How a nanobody covers the strand face of a cold shock protein

The surface at stake is one face of a small, strand-rich protein, the cold shock protein from Austwickia chelonae. The nanobody lies across a few strands and the loops joining them, where greasy valines and an isoleucine sit among a histidine, positively charged arginines and glycines with exposed backbone. Every complex and every verdict on binding here comes from computed structures; nobody has measured any of it.

Target sequence: MQASVHRYDEASGKAQVVTDAGEVLTVSATVVRSSGFHRLRIGQRLSLGLDESASVVRISVPGIEPRQSPAGTTPDTA
Starting binder sequence: QVQLQESGGGLVQAGGSLRLSCAASGSISSLDYMGWYRQAPGKQRELLASITSGGIIFYADSVKDRFTISRDNAKNTVYLQINSLKPEDTAVYYCNSLKFIGDEYVEQYWGQGTQVTVSS

In silico complex, binder last:
Amino acid sequence: MQASVHRYDEASGKAQVVTDAGEVLTVSATVVRSSGFHRLRIGQRLSLGLDESASVVRISVPGIEPRQSPAGTTPDTA
Amino acid sequence: QVQLQESGGGLVQAGGSLRLSCAASGSISSLDYMGWYRQAPGKQRELLASITSGGIIFYADSVKDRFTISRDNAKNTVYLQINSLKPEDTAVYYCNSLKFIGDEYVEQYWGQGTQVTVSS
Repeated sequence: MQASVHRYDEASGKAQVVTDAGEVLTVSATVVRSSGFHRLRIGQRLSLGLDESASVVRISVPGIEPRQSPAGTTPDTA
Repeated sequence: QVQLQESGGGLVQAGGSLRLSCAASGSISSLDYMGWYRQAPGKQRELLASITSGGIIFYADSVKDRFTISRDNAKNTVYLQINSLKPEDTAVYYCNSLKFIGDEYVEQYWGQGTQVTVSS
């Protein structure tokens, strides 16, 4: 699943992204820090890895992502 | 709050072009993101193009090189030029905006949509 960075708070290290379906999700500082990105920029494109609860657990450069999909049992969108 | 109004849709033959507009009004001084989406019957809403207040633009691969997003800040209006239209582009086209409220809150606004119908 892909998204655009909508906001990156340098103080907290957290980000908010908007998915290609128009859903706003939060990316925790831990996930950003573990991603290898030094920081995020508004408008930056990301590939998202979600867990079963639709929480963002991984972010990466689009097109380099492993074959992970948004979820097996997690609802994706309404 | 913020109101978004799309316009410029209509019926067009395949290969044709339209220019869609999204006019923003209300409390618009801090709109940071404007996006164009579409939704065809029985399908999920999909992002087509977006533009940030800093001028960073994105296009979905499905419409890259056919669609162009632009913004007129003086009129608080975002445009989507849609060229080389195909019947599969038939959908309701929606404008979306996000507004920062402090550092933790984001308000999301949608227009009511404009119908684009492409005949073959």

Residues are numbered sequentially along each chain shown, not by an antibody scheme. In the starting model, the binder's third loop does much of the work. Leu98 packs on the target's His6, Val18 and Val24, Phe100 on His6 and Arg7, and Val106 on His6, while the backbones of Gly102 and Asp103 hydrogen-bond to Arg7 and that of Glu104 to Gln16. The Gln108 side chain hydrogen-bonds to the backbone of Gly22. In the second loop, Thr52 packs on Ile42, Ile56 on Gly43 and Phe58 on Arg45. From the first loop, Tyr33 packs on Val18. Framework residues Tyr37, Arg45, Leu47 and Trp110 hold the stretch from Asp20 to Gly22. This design is the first lead.

Trial 1 makes one edit, glutamine 108 to methionine, at the residue whose side chain hydrogen-bonds to the Gly22 backbone. Once methionine is adopted, the binder is predicted to bind the target more loosely, and the lead stays. The model cannot place the new side chain reliably. Methionine has no amide, so a lost hydrogen bond to Gly22 is a plausible reason.

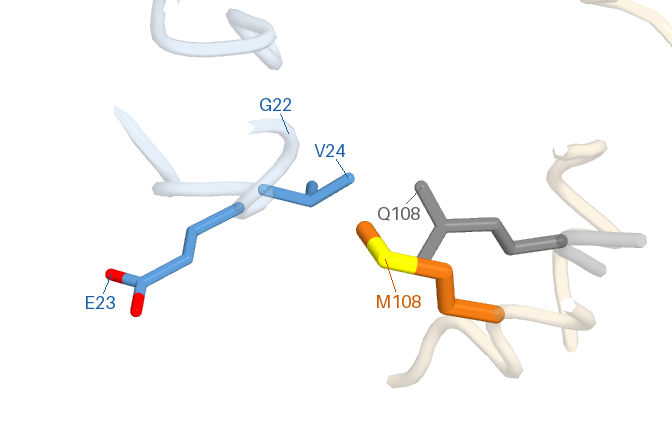
Close-up of glutamine 108 to methionine, with the old side chain in gray, the new one in orange and target residues Gly22, Glu23 and Val24 in blue. The close-ups each come from a single predicted structure, whose polar contacts are dashed; the text counts only contacts that most of the models share.

Trial 2 combines phenylalanine 58 to glutamate, phenylalanine 100 to tyrosine and valine 106 to isoleucine. The old residues pack on Arg45, on His6 and Arg7, and on His6, respectively. For this trio, the predicted direction of binding is downward, and the lead is unchanged. None of the three new side chains settles into a position worth trusting, so the contacts cannot say which edit does the harm.

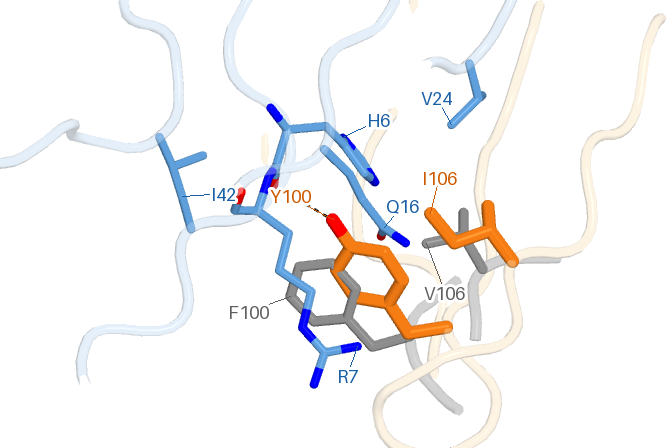
Close-up of phenylalanine 100 to tyrosine and valine 106 to isoleucine, with target residues His6, Arg7, Gln16, Val24 and Ile42.

Trial 3 is glycine 102 to leucine, where the glycine's backbone hydrogen-bonds to Arg7. The computed binding verdict is improved, and the leucine variant becomes the current lead. Leu102 itself makes no lasting contact with the target. Nearby, the binder's Asp32 now packs on His6 while Phe100 lets go of it. That exchange does not clearly explain the gain.

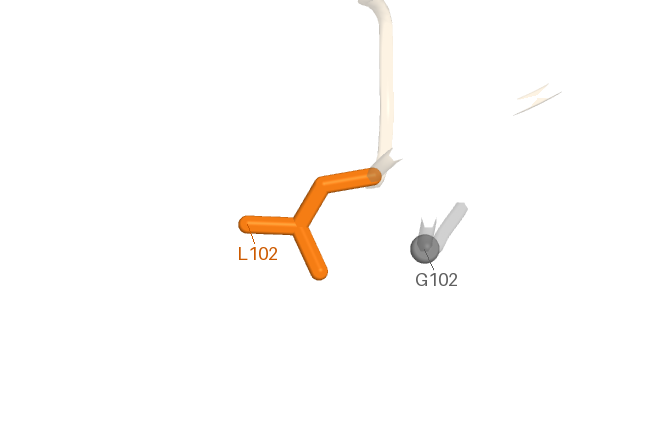
Close-up of glycine 102 to leucine, with no target residue close enough to be drawn.

Trial 4 changes phenylalanine 58 to leucine, replacing the ring that packs on Arg45. Once leucine is in place, the binder is expected to bind the target far more loosely, so the edit is dropped. The pose of Leu58 is uncertain. Losing an aromatic surface against Arg45 may contribute, but the model does not show it directly.

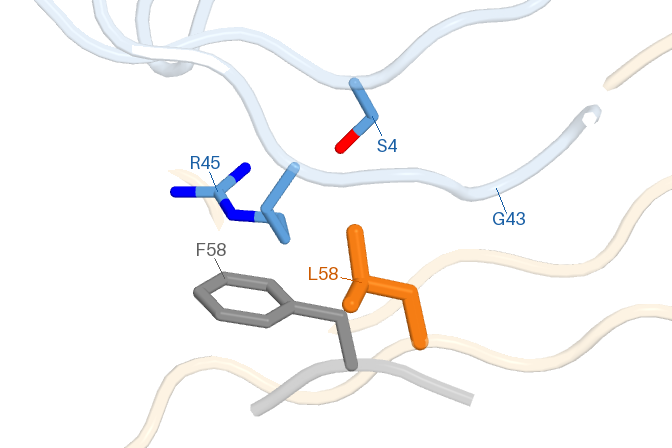
Close-up of phenylalanine 58 to leucine, with target residues Ser4, Gly43 and Arg45.

Trial 5 takes aspartate 103 to threonine. In the current lead, the aspartate only grazes the target's Gln16. The predicted direction for binding is neither up nor down, and the lead stays. Thr103 makes no lasting contact either, which fits a position that contributes little in this background.

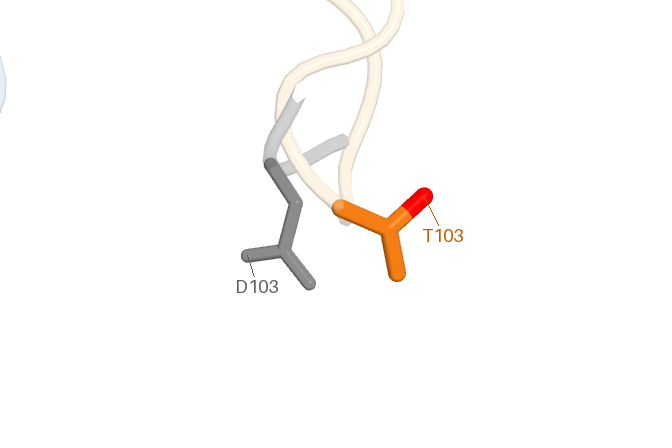
Close-up of aspartate 103 to threonine, with no target residue close enough to be drawn.

Trial 6 pairs threonine 52 to phenylalanine with phenylalanine 100 to tyrosine. Thr52 packs on Ile42, and Phe100 now packs on Arg7 alone. The modelled binding verdict is strongly improved, and both edits are carried forward. Phe52 spreads over Ser4, His6, Ile42 and Gly43, and Tyr100 keeps its packing on Arg7. Val106 gains Val24, while Ile56 loses Gly43. The larger greasy surface at 52 is the likely source of the gain, though the two edits are not separated here.

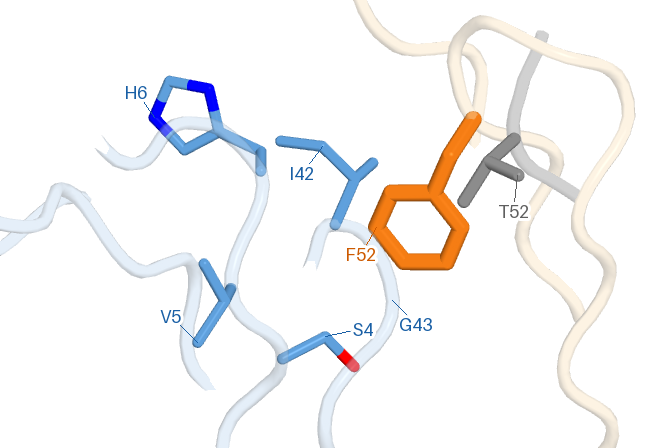
Close-up of threonine 52 to phenylalanine, with target residues Ser4, Val5, His6, Ile42 and Gly43.

Trial 7 combines tyrosine 33 to valine, phenylalanine 58 to glutamine and tyrosine 100 to glutamate. These replace packing on Val18, Arg45 and Arg7. With all three adopted, the binder is predicted to hold the target far more loosely, and the lead stands. No new side chain has a trustworthy placement. All three edits remove an aromatic ring, which may matter, but the blame cannot be divided.

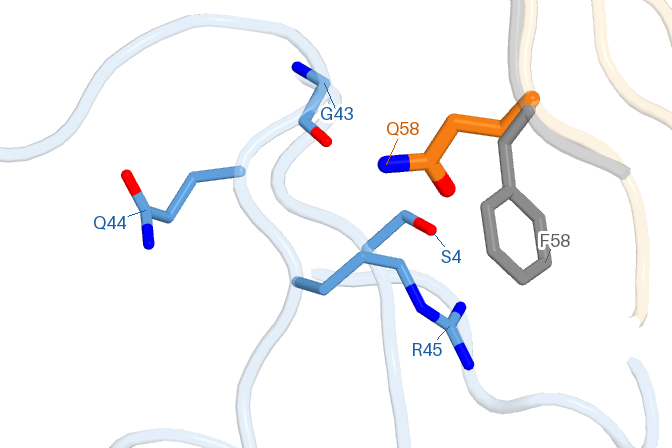
Close-up of phenylalanine 58 to glutamine, laid onto the earlier design's pose, with target residues Ser4, Gly43, Gln44 and Arg45.

Trial 8 brings phenylalanine 58 to tryptophan, leucine 98 to isoleucine and valine 106 to leucine. Phe58 packs on Arg45, Leu98 on His6, Val18 and Val24, and Val106 on His6, Gln16 and Val24. The predicted direction is downward, and the lead is kept. Trp58 and Ile98 hold the same contacts as before, but Leu106 no longer packs on His6. That loss is a possible reason, since the bulkier leucine may fit less well there.

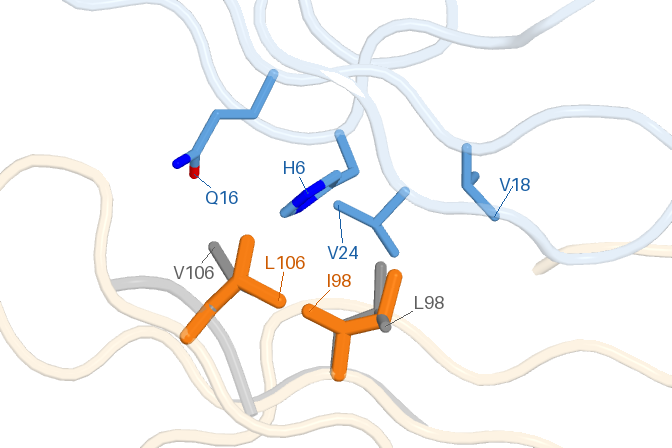
Close-up of leucine 98 to isoleucine and valine 106 to leucine, with target residues His6, Gln16, Val18 and Val24.

Trial 9 returns to the Arg45 contact with phenylalanine 58 to valine alone. The computed verdict on binding is steady, so the lead does not change. Val58 packs on Gly43 in place of Arg45, and this substitute contact may be enough to compensate.

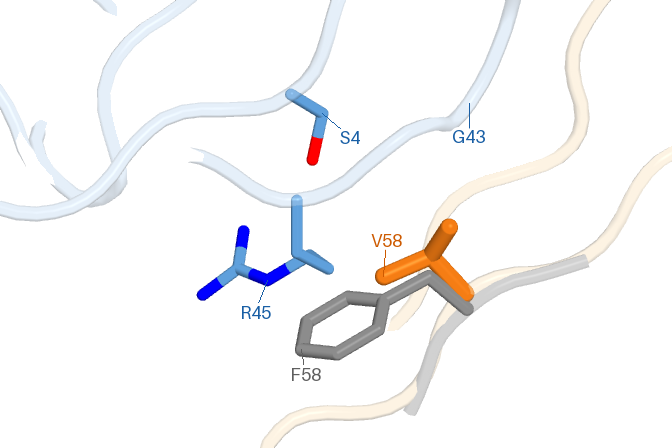
Close-up of phenylalanine 58 to valine, with target residues Ser4, Gly43 and Arg45.

Trial 10 is asparagine 96 to tryptophan, at a third-loop residue that just brushes Val18. Once tryptophan is in, the binder is expected to bind far more loosely, and the edit is not kept. This happens despite new contacts: Trp96 packs on Val18, the Tyr37 side chain hydrogen-bonds to the Thr19 backbone, and Tyr100 packs on His6. Val106 loses Val24. So large a side chain may disturb the loop around it, though the contacts do not prove it.

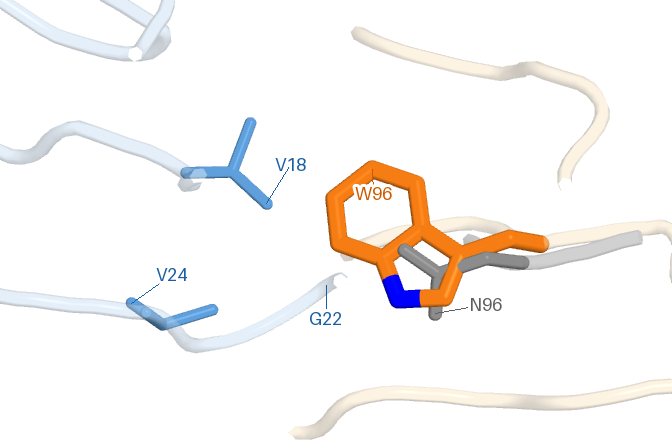
Close-up of asparagine 96 to tryptophan, with target residues Val18, Gly22 and Val24.

Trial 11 changes tyrosine 100 to leucine, at the residue packing on Arg7. The predicted direction is flat, and the lead remains. Leu100 still packs on Arg7, although Glu104 stops packing on Lys14. In this background, greasy contact alone seems to serve at position 100.

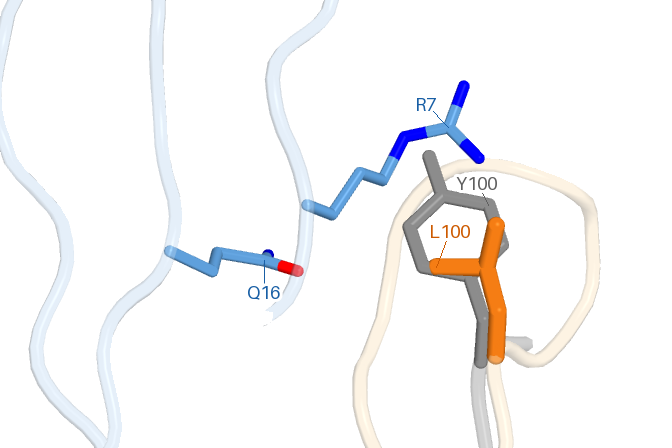
Close-up of tyrosine 100 to leucine, with target residues Arg7 and Gln16.

Trial 12 joins phenylalanine 52 to tyrosine, isoleucine 56 to methionine and glutamine 108 to glycine. Phe52 packs on Ser4, His6, Ile42 and Gly43, Ile56 lightly touches Ile42 and Gly43, and Gln108 hydrogen-bonds to the Gly22 backbone. The modelled verdict is much worsened, and the lead stays. Tyr52 leaves Ser4 but keeps its other packing and adds a side-chain hydrogen bond to the Val5 backbone. Met56 changes little. Gly108, with no side chain, contacts nothing steadily, so the missing Gly22 bond is a reasonable suspect, though not an isolated one.

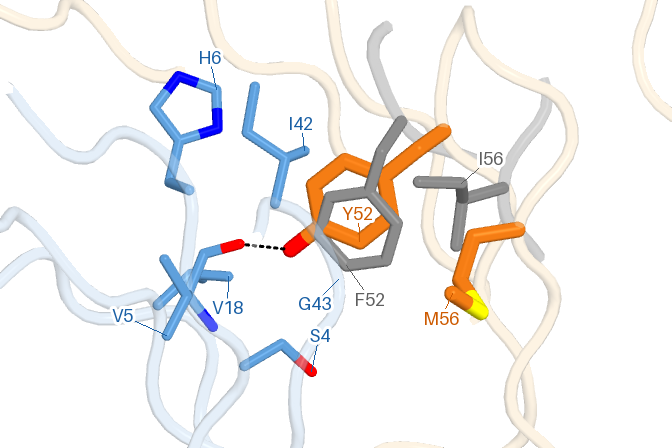
Close-up of phenylalanine 52 to tyrosine and isoleucine 56 to methionine, with target residues Ser4, Val5, His6, Val18, Ile42 and Gly43.

Trial 13 pairs aspartate 32 to glutamine with glutamine 108 to tyrosine. Asp32 forms a salt bridge with Arg7, and Gln108 holds the Gly22 backbone. With both edits, the binder is predicted to bind more loosely, and neither is kept. Gln32, being neutral, loses the salt bridge. Tyr108 shifts to Glu23 and Val24, and Tyr100 gains His6 and Gln16, but Leu47 loses its backbone bond to Asp20 and Val106 its packing on His6. The new contacts apparently do not repay the old ones.

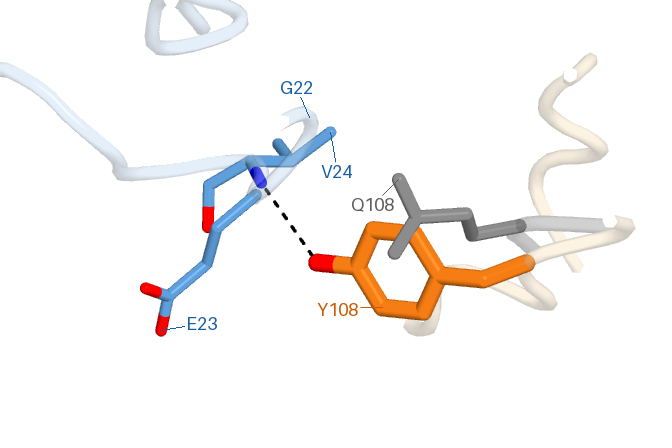
Close-up of glutamine 108 to tyrosine, with target residues Gly22, Glu23 and Val24.

Trial 14 tests phenylalanine 52 to serine, replacing the ring on Ser4, His6, Ile42 and Gly43. The predicted direction is steeply downward, and the lead stands. Ser52 only skims Ile42, and Val106 loses Val24. Serine is small and polar, so it probably cannot cover this greasy patch.

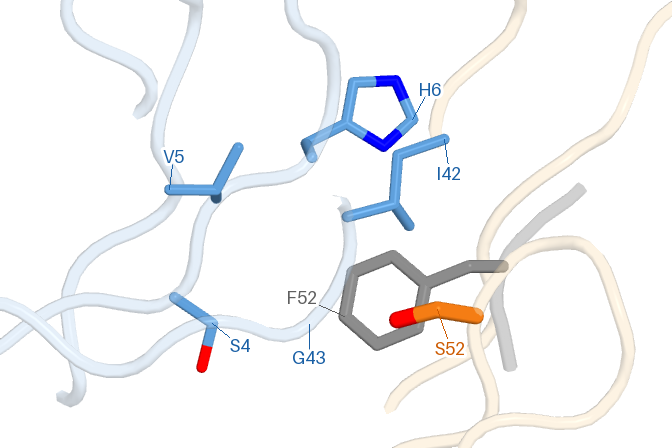
Close-up of phenylalanine 52 to serine, with target residues Ser4, Val5, His6, Ile42 and Gly43.

Trial 15 combines phenylalanine 58 to methionine, tyrosine 100 to aspartate and glutamate 104 to asparagine. The old residues pack on Arg45, pack on Arg7, and form a salt bridge with Lys14. The computed verdict is worsened, and the lead is unchanged. Met58 still packs on Arg45, and Asp100 gains a salt bridge with Arg7 and a hydrogen bond to His6. Asn104 bonds to Gln16 through its backbone but, lacking charge, gives up the Lys14 salt bridge, which may be part of the cost.

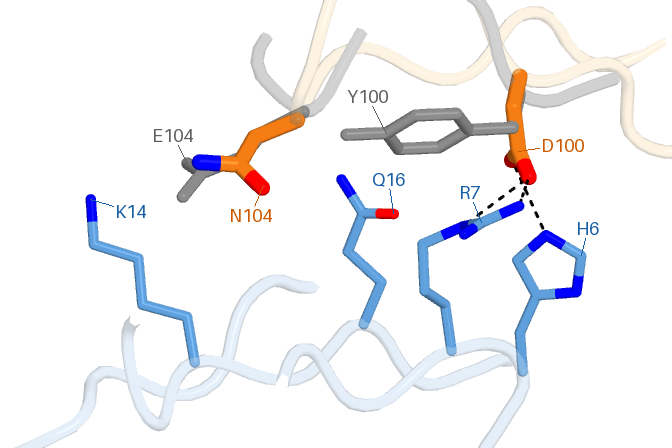
Close-up of glutamate 104 to asparagine and tyrosine 100 to aspartate, with target residues His6, Arg7, Lys14 and Gln16.

Trial 16 makes three edits: aspartate 32 to asparagine, leucine 102 back to glycine, and aspartate 103 to threonine. Asp32 has its salt bridge with Arg7, while Leu102 and Asp103 make no steady contact. With the trio adopted, the binder is predicted to bind the target more tightly, and it becomes the current lead. Asn32 loses the salt bridge, but the backbones of Gly102 and Thr103 both hydrogen-bond to Arg7. Tyr100 now packs on His6 and hydrogen-bonds to its side chain and backbone, while Glu104 stops packing on Lys14. The new bonds may outweigh the lost charge pair, but the edits' shares are unknown.

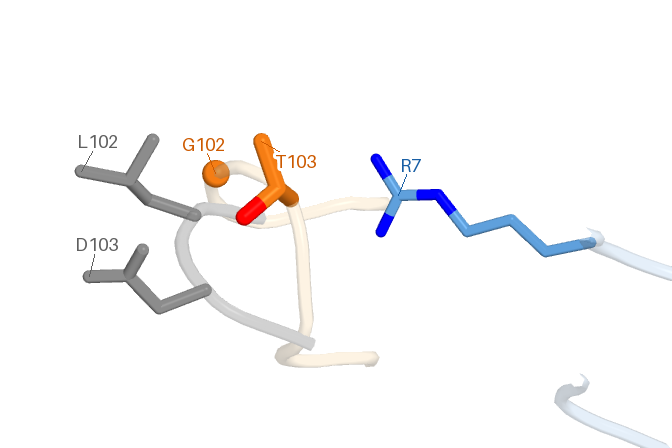
Close-up of aspartate 103 to threonine and leucine 102 to glycine, with target residue Arg7.

Trial 17 pairs leucine 98 to tyrosine with glutamine 108 to asparagine. Leu98 packs on His6 and Val24; Gln108 packs on Val24 and hydrogen-bonds to the Gly22 backbone. The predicted direction is sharply downward, and the lead is kept. Tyr98 packs on His6, Val18 and Val24 and takes up a bond to the Gly22 backbone, but the shorter Asn108 hardly reaches Gly22 and Thr103 loses its bond to Arg7. Those losses may explain the drop, without separating the two edits.

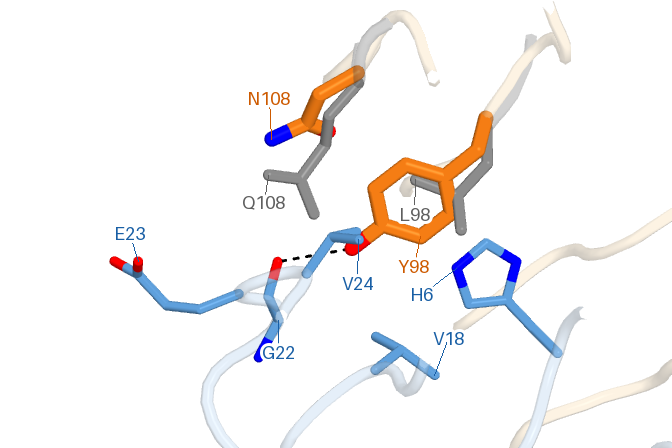
Close-up of leucine 98 to tyrosine and glutamine 108 to asparagine, with target residues His6, Val18, Gly22, Glu23 and Val24.

The best design overall is therefore the one from trial 16, predicted to bind far better than the start. It differs from the start by Asn32, Phe52, Tyr100 and Thr103; position 102 is glycine again.

Final binder sequence: QVQLQESGGGLVQAGGSLRLSCAASGSISSLNYMGWYRQAPGKQRELLASIFSGGIIFYADSVKDRFTISRDNAKNTVYLQINSLKPEDTAVYYCNSLKYIGTEYVEQYWGQGTQVTVSS

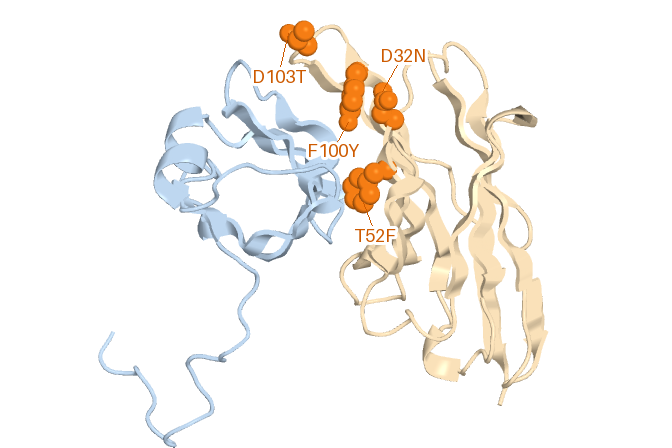
The whole final complex, with the target in pale blue, the binder in pale orange and the side chains that differ from the start shown as orange spheres.

What this target wants, as far as the predictions go, is a broad greasy contact at one end and well-placed hydrogen bonds at the other. Position 52 favors a large aromatic side chain over Ser4, His6, Ile42 and Gly43; serine alone is predicted to be very costly there. Position 108 favors glutamine, which reaches the Gly22 backbone. Methionine alone does worse, and glycine, tyrosine and asparagine appear only in combinations that also do worse. Leucine at 98 and valine at 106 suit the patch around His6 and Val24, though their replacements were never tested alone.

Near Arg7, glycine 102 and threonine 103 offer backbone bonds in the final design, but the effect depends on context: leucine 102 helps the starting design, and threonine 103 alone changes nothing earlier on. At position 100, tyrosine reaches both His6 and Arg7, and leucine is tolerated in an earlier lead. Acidic residues there appear only in losing combinations, even when aspartate pairs with Arg7, so matching charge is no guarantee. Position 58 is harder to read. Phenylalanine on Arg45 is the safe choice, since leucine fares far worse in one background while valine holds level in another. The predictions also favor leaving asparagine 96 alone, as tryptophan there adds contacts and still loses badly. Counting contacts, in short, is a poor substitute for keeping the right ones.